Designing a minibinder against a DUF695 protein

The starting design was a minibinder of 70 residues that laid its first strand alongside the N-terminal strand of its target, a DUF695 domain-containing protein from Variovorax sp. 770b2. All structures and binding effects described here were inferred by computation, and none was observed in an experiment.

Target sequence: MYRFLKEFAPGFDKATQPERFTIVWKYQGNRGMPAIAEREHMDAMEDALETADGTGSSVTPVIVSTGNNVRQWIYYVQSRQEFVDRLKVTLQKMPGLPLEVRSERDPEWKTYEAFKASVRD

Starting binder sequence: MAKRKYLDIYYLEDPKTKKKYEFLVDTGSKIARVWDITGKEAKYLGTIPLEEFEEIYKKIGPHPYEKLNQ

Modelled complex:
Amino acid sequence: MYRFLKEFAPGFDKATQPERFTIVWKYQGNRGMPAIAEREHMDAMEDALETADGTGSSVTPVIVSTGNNVRQWIYYVQSRQEFVDRLKVTLQKMPGLPLEVRSERDPEWKTYEAFKASVRD
Amino acid sequence: MAKRKYLDIYYLEDPKTKKKYEFLVDTGSKIARVWDITGKEAKYLGTIPLEEFEEIYKKIGPHPYEKLNQ
């Protein structure tokens, strides 16, 4: 199952968010899908990462993949360090989340555009 | 002003017919576009209302339908 960002707010410029973060959460699920209680923890993490605070950092969630006991989030962000700081605050509030986090510069949004090209229309 | 819009993509198999389906669900417009992906080439089947997709998911989905990303 995927959630894919297909339409941006007017005036959005992908070049302002060149930093790509990949977050991976492995779970023990039912038929490859997370249990409700674990999904609620995932939702709380999402809210914490995606809610703007006073820092001015911009975050765009573009793809969520769920299935086969793995959930993966792909974000594009303006500032790597500001997003890392937000992640640290989130993990302090919710200790023990089983996250694997990777980041990479992707100013042309190649990962997003490759996924978009694979989506039927 | 228009907000961000998402497309939810589901893959389901009918346990009786073994046909495989891809559903492109737009919760904003409340429609799902449906493809039969059983064979080598996908066959477009048209659109269904969101409510019909939810009923299909309840019958044959891997677990009870819940909005995973909302």

Backbone hydrogen bonds joined the strands, pairing binder K5 with target K6 and E7, binder L7 with target F4, and binder I9 with target Y2. Binder Y6 lay against target R3, F4 and L5. From the binder's second and third strands, E22, L24 and W35 met target R120, while a later binder loop reached target R31 and M33. Each step below made one or more replacements in the running best, initially this design.

The first step, Y6N, came out far behind the starting design in the prediction. Besides covering part of the target's strand, the tyrosine had donated a hydrogen bond to the backbone of target P61. With asparagine, the binder could not be placed reliably. Asparagine can also form hydrogen bonds, but it probably lacked the reach and broad surface of the ring.

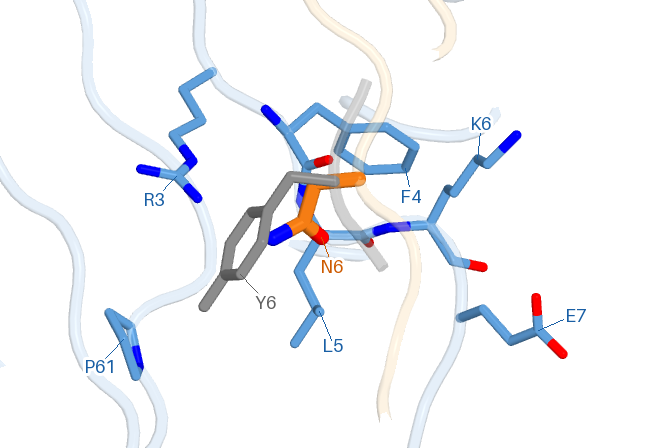
Y6N laid onto the earlier pose near target R3, F4, L5 and P61, with the old side chain gray, the new one orange and target residues blue. Only one of the repeated predictions is pictured each time, with dashes for its possible hydrogen bonds; a bond that most other predictions lack is treated as absent in the text.

Y6Q+W35Q+G61Q also ranked far lower, and again no dependable pose emerged. The binder gave up the ring at position 6, the tryptophan against target R120, and a loop glycine that had grazed target R31. Given the previous step, losing the tyrosine was a likely cause, although the other replacements may have contributed.

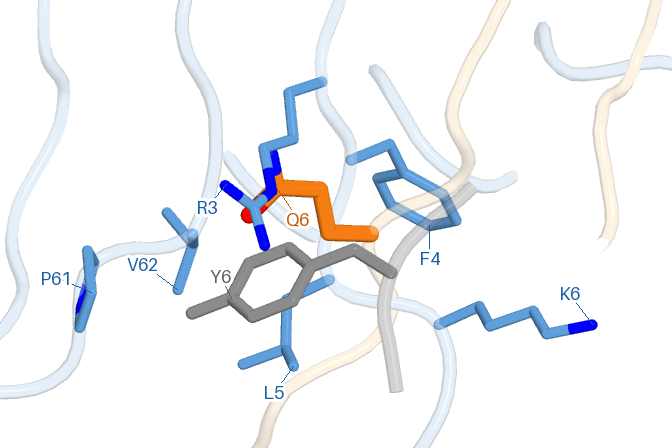
Y6Q laid onto the earlier pose, with target R3, F4, L5 and P61.

With I31V+W35F+Y57L, the design fell behind. Phenylalanine still rested against target R120, and binder positions 31, in the third strand, and 57, in the helix, had no steady target contact before or after. Elsewhere, the hydrogen bonds from binder K5 to target E7 and binder Y6 to target P61 disappeared, although binder D8 gained contact with target R3. All three new side chains were smaller, so altered packing within the binder may have shifted the paired strand.

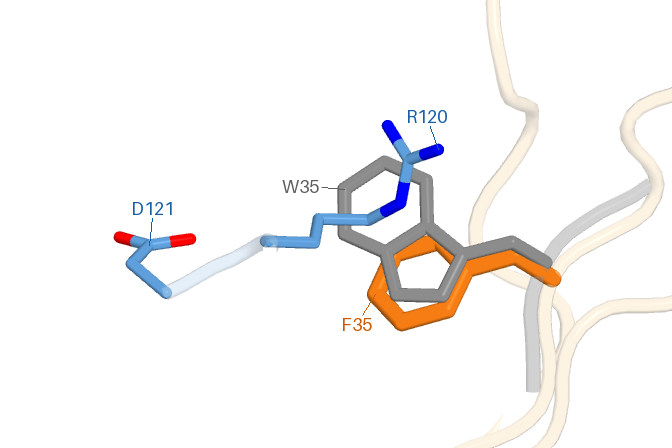
W35F beside target R120 and D121.

Y6E ranked far below the starting design, which remained the running best. Glutamate put a flexible, charged group where the ring had met target F4 and L5, and the binder's position became uncertain. A negative charge near target R3 apparently could not substitute for the tyrosine's surface and hydrogen bond.

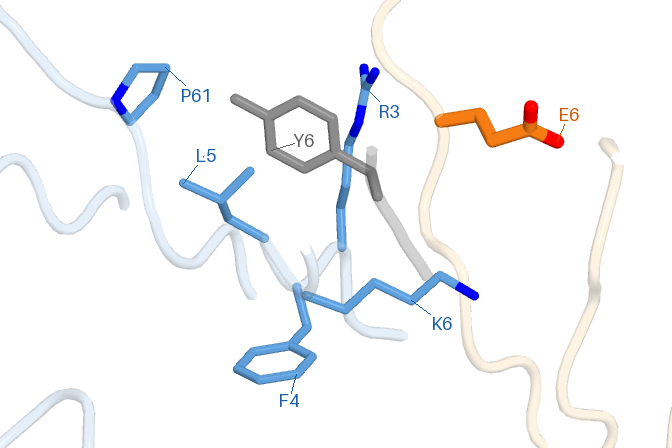
Y6E laid onto the earlier pose, among target R3, F4, L5, K6 and P61.

The next step, M1Q+G28D+R33K, came out ahead and became the running best. Binder loop positions 1 and 28 made no steady target contact in either form. In the third strand, R33 had hydrogen bonded to the backbone of target D121, whereas lysine only brushed that residue. Binder P62 and H63 also let go of target R31 and M33, respectively. These losses did not explain the gain, and no single replacement could be credited.

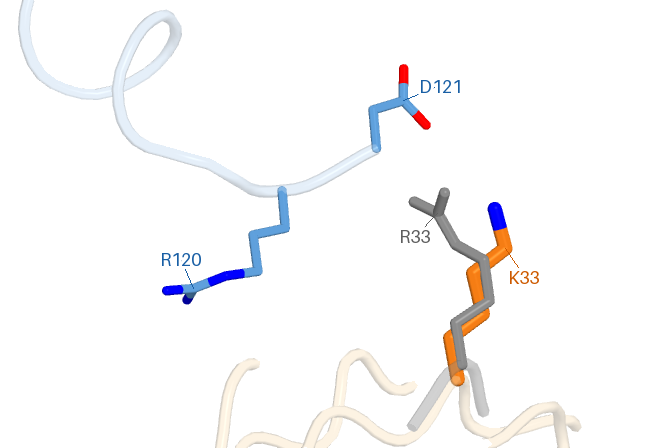
R33K with target R120 and D121.

Y65H ranked about level with the running best and was not kept. At this binder loop position, tyrosine and the smaller histidine both merely grazed target Y2, so there seemed to be little side-chain contact to lose.

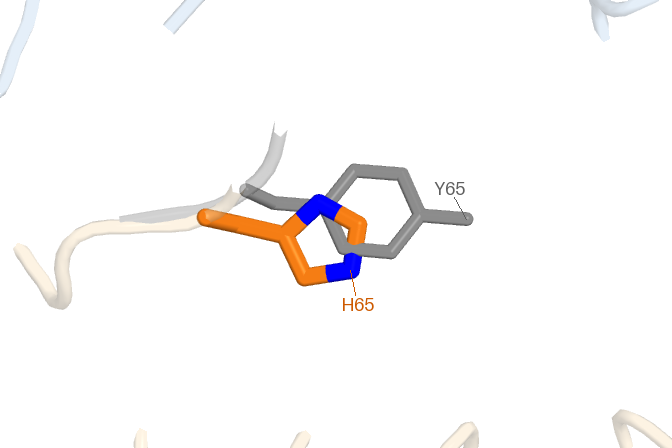
Y65H, with no target residue close enough to be drawn.

E22K+Y65M+K67R came out far behind. Reversing the charge at binder position 22 removed a salt bridge with target R120, and the lysine instead hydrogen bonded to the backbone of target V119. In the running best, binder K67 had lain against target Y2 and F115 and formed hydrogen bonds with target Y2 and S118; arginine held none of these. Methionine at position 65 found target M33 and P34, suggesting that the loop had moved. The new contacts apparently did not repay the lost ones.

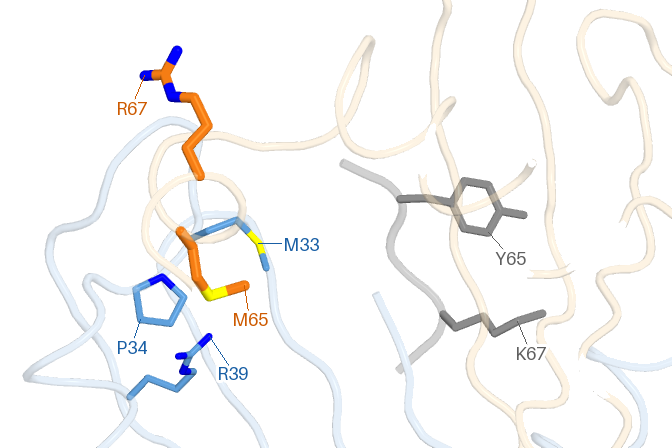
Y65M+K67R with the old binder laid onto the new pose, near target M33, P34 and R39.

I9L+G61P+P64Y ranked higher, and all three replacements were carried forward. In the first strand, leucine kept the backbone pairing with target Y2 and the contact with target V119, and it also reached target F4. Leucine branches farther from the backbone than isoleucine, which may have suited this hydrophobic patch. In the loop, P64 had only skimmed target N68, while tyrosine settled against target G67 and N68. Proline at position 61, like glycine, scarcely met target R31.

Other contacts appeared too, between binder Y6 and target P61, binder L24 and target F4, and binder L68 and target I74, although binder R4 lost its hold on target V59 and T60. Broader nonpolar packing was a plausible reason for the gain, but the credit belonged to the set.

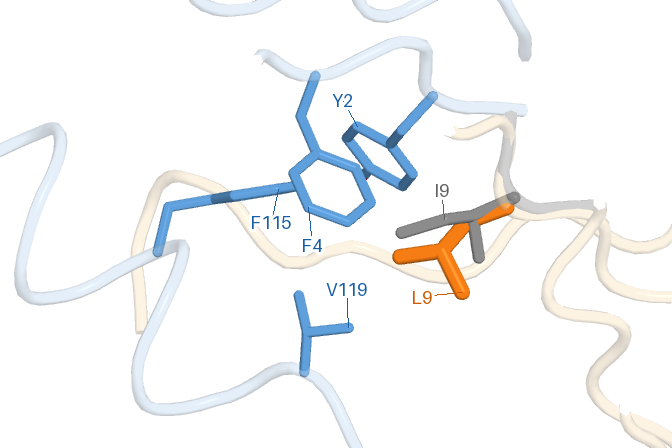
I9L among target Y2, F4, F115 and V119.

The prediction put L7V+V25I+I37V behind the new running best. Valine at position 7 preserved the backbone pairing with target F4 and still touched target F4 and K6. Binder position 25, in the second strand, stayed out of the interface, and loop position 37 remained at the fringe of target R120. With the contacts essentially unchanged, the cause was unclear.

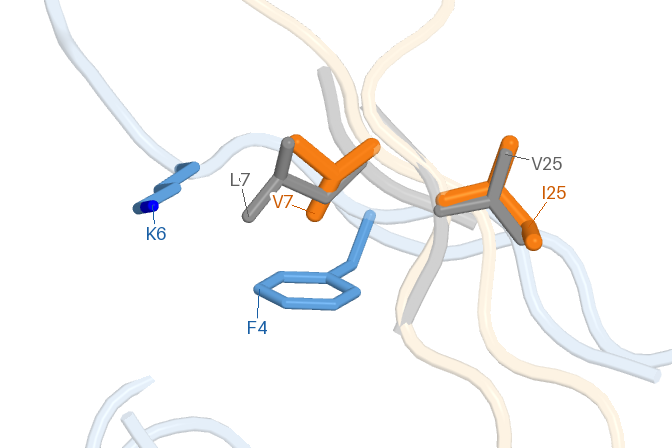
L7V+V25I, shown with target F4 and K6.

L7Q+K33R+Y65K likewise ranked lower. Glutamine retained the contacts of leucine but set a polar amide beside the ring of target F4. Arginine at position 33 recovered its hydrogen bond to target D121. In the loop, however, position 65 lost the backbone hydrogen bond it had by then formed with target Y2, as did binder K67, and binder Y64 left target G67 and N68. Either the displaced loop or the added polarity could have outweighed the restored bond.

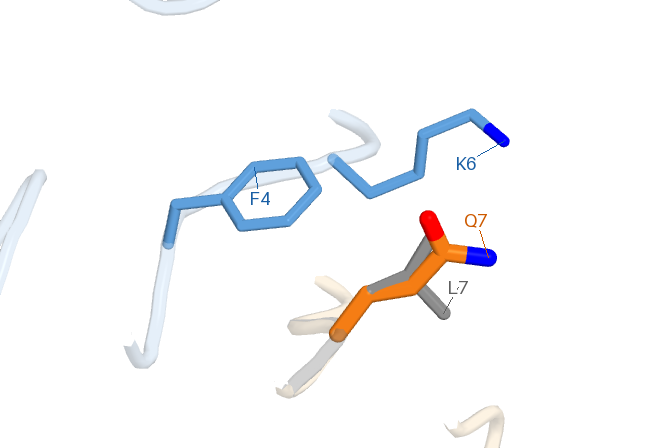
L7Q next to target F4 and K6.

Y57W left the ranking about the same and was set aside. The tyrosine in the binder's helix had only brushed target M33, and the larger tryptophan added just a glancing touch on target M1. The position was probably too peripheral for extra bulk to help.

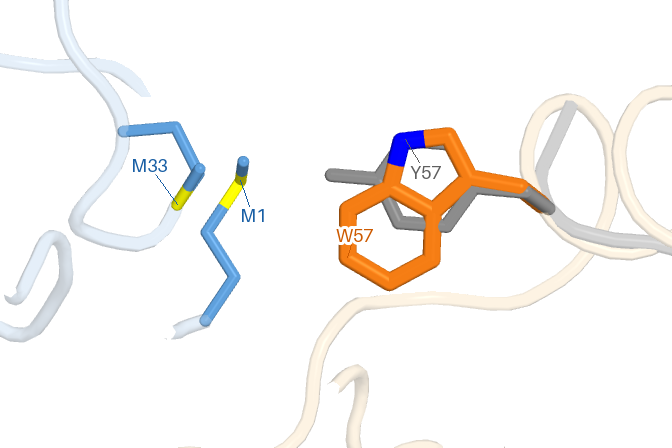
Y57W with target M1 and M33.

After R4E+K5Q+Y64R, the design came out far behind. Glutamate at position 4 still touched target L5. Glutamine at position 5 kept the backbone pairing but lost the lysine's side-chain contact with target E7. Arginine at position 64 met target N68 but no longer target G67, and binder K67 lost its packing against target S118. Removing positive charge and adding negative charge near the acidic target E7 may have been costly, as may the thinner loop contact.

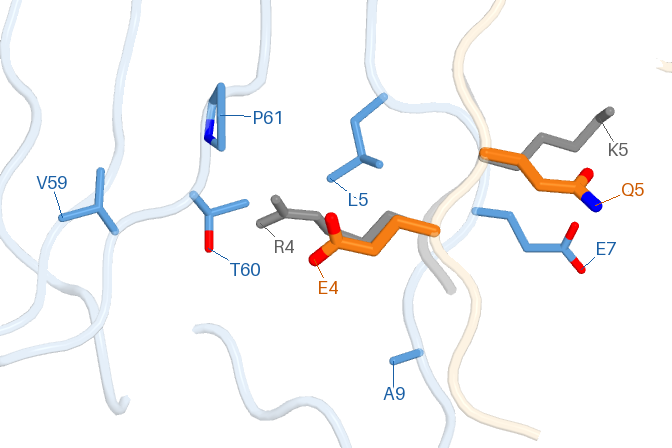
R4E+K5Q near target L5, E7, V59, T60 and P61.

R4K+K67R+L68A ranked lower than the running best. Lysine at position 4 kept the contact with target L5, and the larger changes lay in the binder's tail. L68 had nestled among target Y2, I63, I74 and F115, where alanine made no steady contact. Arginine at position 67 held on to target Y2 but lost target F115 and S118. A methyl group was probably too short for that hydrophobic pocket, and arginine's broad tip again seemed a poor substitute for that of lysine.

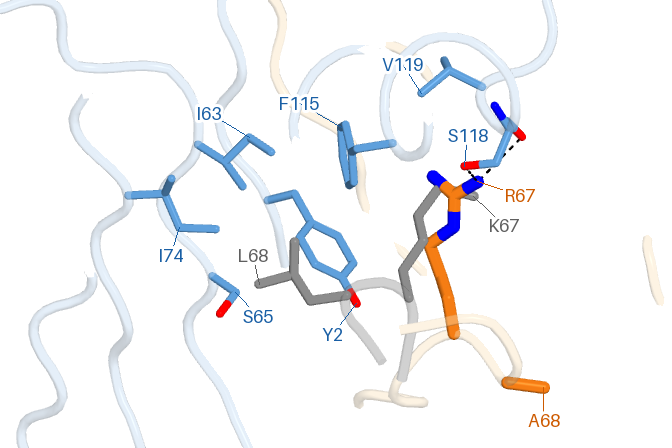
K67R+L68A with target Y2, I63, I74, F115 and S118.

I60F+Y64F+Y65H finished roughly even, so the running best stood. Binder position 60 had no steady target contact either way. Phenylalanine at position 64 covered target G67 and N68 as tyrosine had, suggesting that the ring mattered more than its hydroxyl. Histidine at position 65 preserved the backbone hydrogen bond to target Y2.

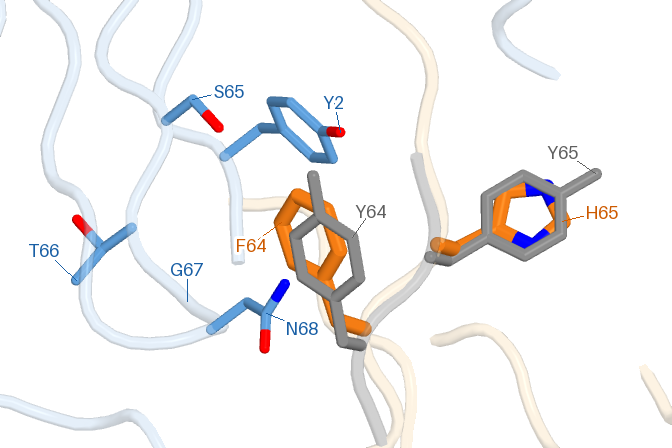
Y64F+Y65H beside target Y2, G67 and N68.

Y57F made no real difference to the ranking and was not adopted. Removing the hydroxyl ended the faint contact with target M33, which fitted the view that this helix position contributed little directly to the interface.

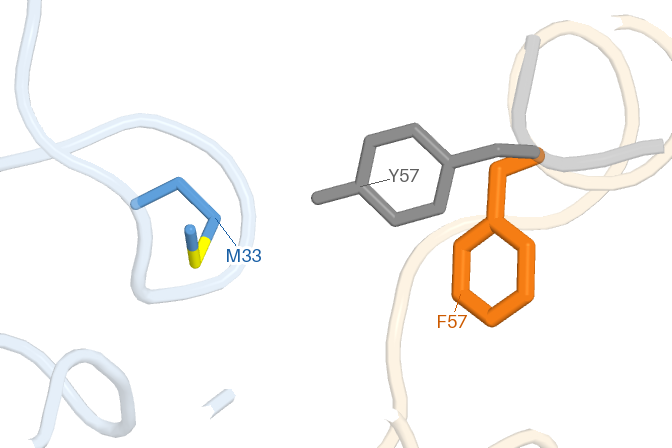
Y57F near target M33.

R4L+L24E+L68I fell far behind in the prediction. Leucine at position 4 kept target L5 and added target F8. In the second strand, however, L24 had leaned on target F4, while glutamate only skirted target V119 and R120. Isoleucine at position 68 retained target Y2 and F115 but lost target I63 and I74, and binder K67 no longer pressed against target S118. A charge at a hydrophobic patch and a differently branched side chain in the pocket were both plausible causes.

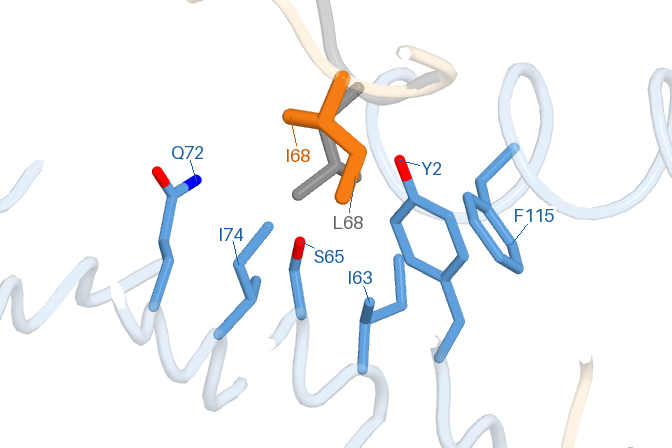
L68I among target Y2, I63, I74 and F115.

H63F came out ahead and became the running best. Neither histidine nor phenylalanine at this binder loop position touched the target steadily, so the contacts offered no explanation. The more hydrophobic ring might have steadied the loop leading to binder Y64, K67 and L68, but that remained conjecture.

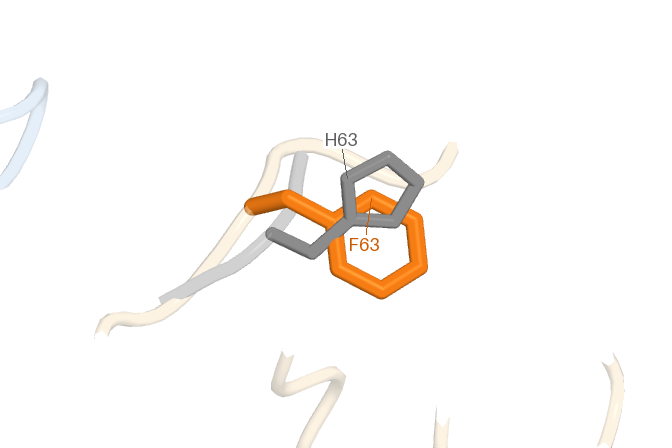
H63F, with no target residue near enough to be shown.

That design was the best overall and ranked far higher than the start, carrying M1Q+I9L+G28D+R33K+G61P+H63F+P64Y.

Final binder sequence: QAKRKYLDLYYLEDPKTKKKYEFLVDTDSKIAKVWDITGKEAKYLGTIPLEEFEEIYKKIPPFYYEKLNQ

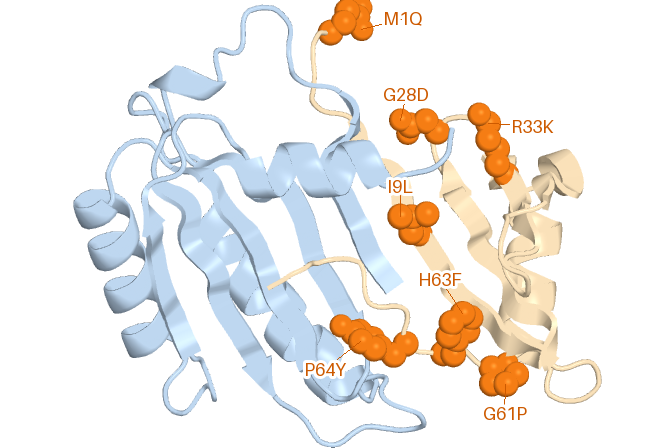
The whole final complex, with the target pale blue, the binder pale orange and side chains that differ from the start as orange spheres.

Against this target, the predictions favored a binder strand paired with the target's backbone from Y2 to E7. That strand did best with lysine at position 5 beside target E7, tyrosine at position 6 reaching from target R3, F4 and L5 to target P61, and leucines at positions 7 and 9 that joined binder L24 around target F4. The best design also kept the acidic E22 and aromatic W35 against target R120. In the binder's tail, the predictions favored an aromatic ring at position 64 over target G67 and N68, lysine at position 67 against target Y2, F115 and S118, and leucine at position 68 in the pocket lined by target I63 and I74. Phenylalanine was preferred to histidine at position 63, while positions 57 and 65 tolerated other rings.

The clearest thing to avoid was exchanging binder Y6 for a smaller polar or acidic side chain. On the less certain evidence of combined replacements, the predictions also disfavored reversing the charge at binder position 22, stripping positive charge from positions 4 and 5, placing polar groups at positions 7 or 24, using arginine at position 67, and shortening or reshaping the leucine at position 68.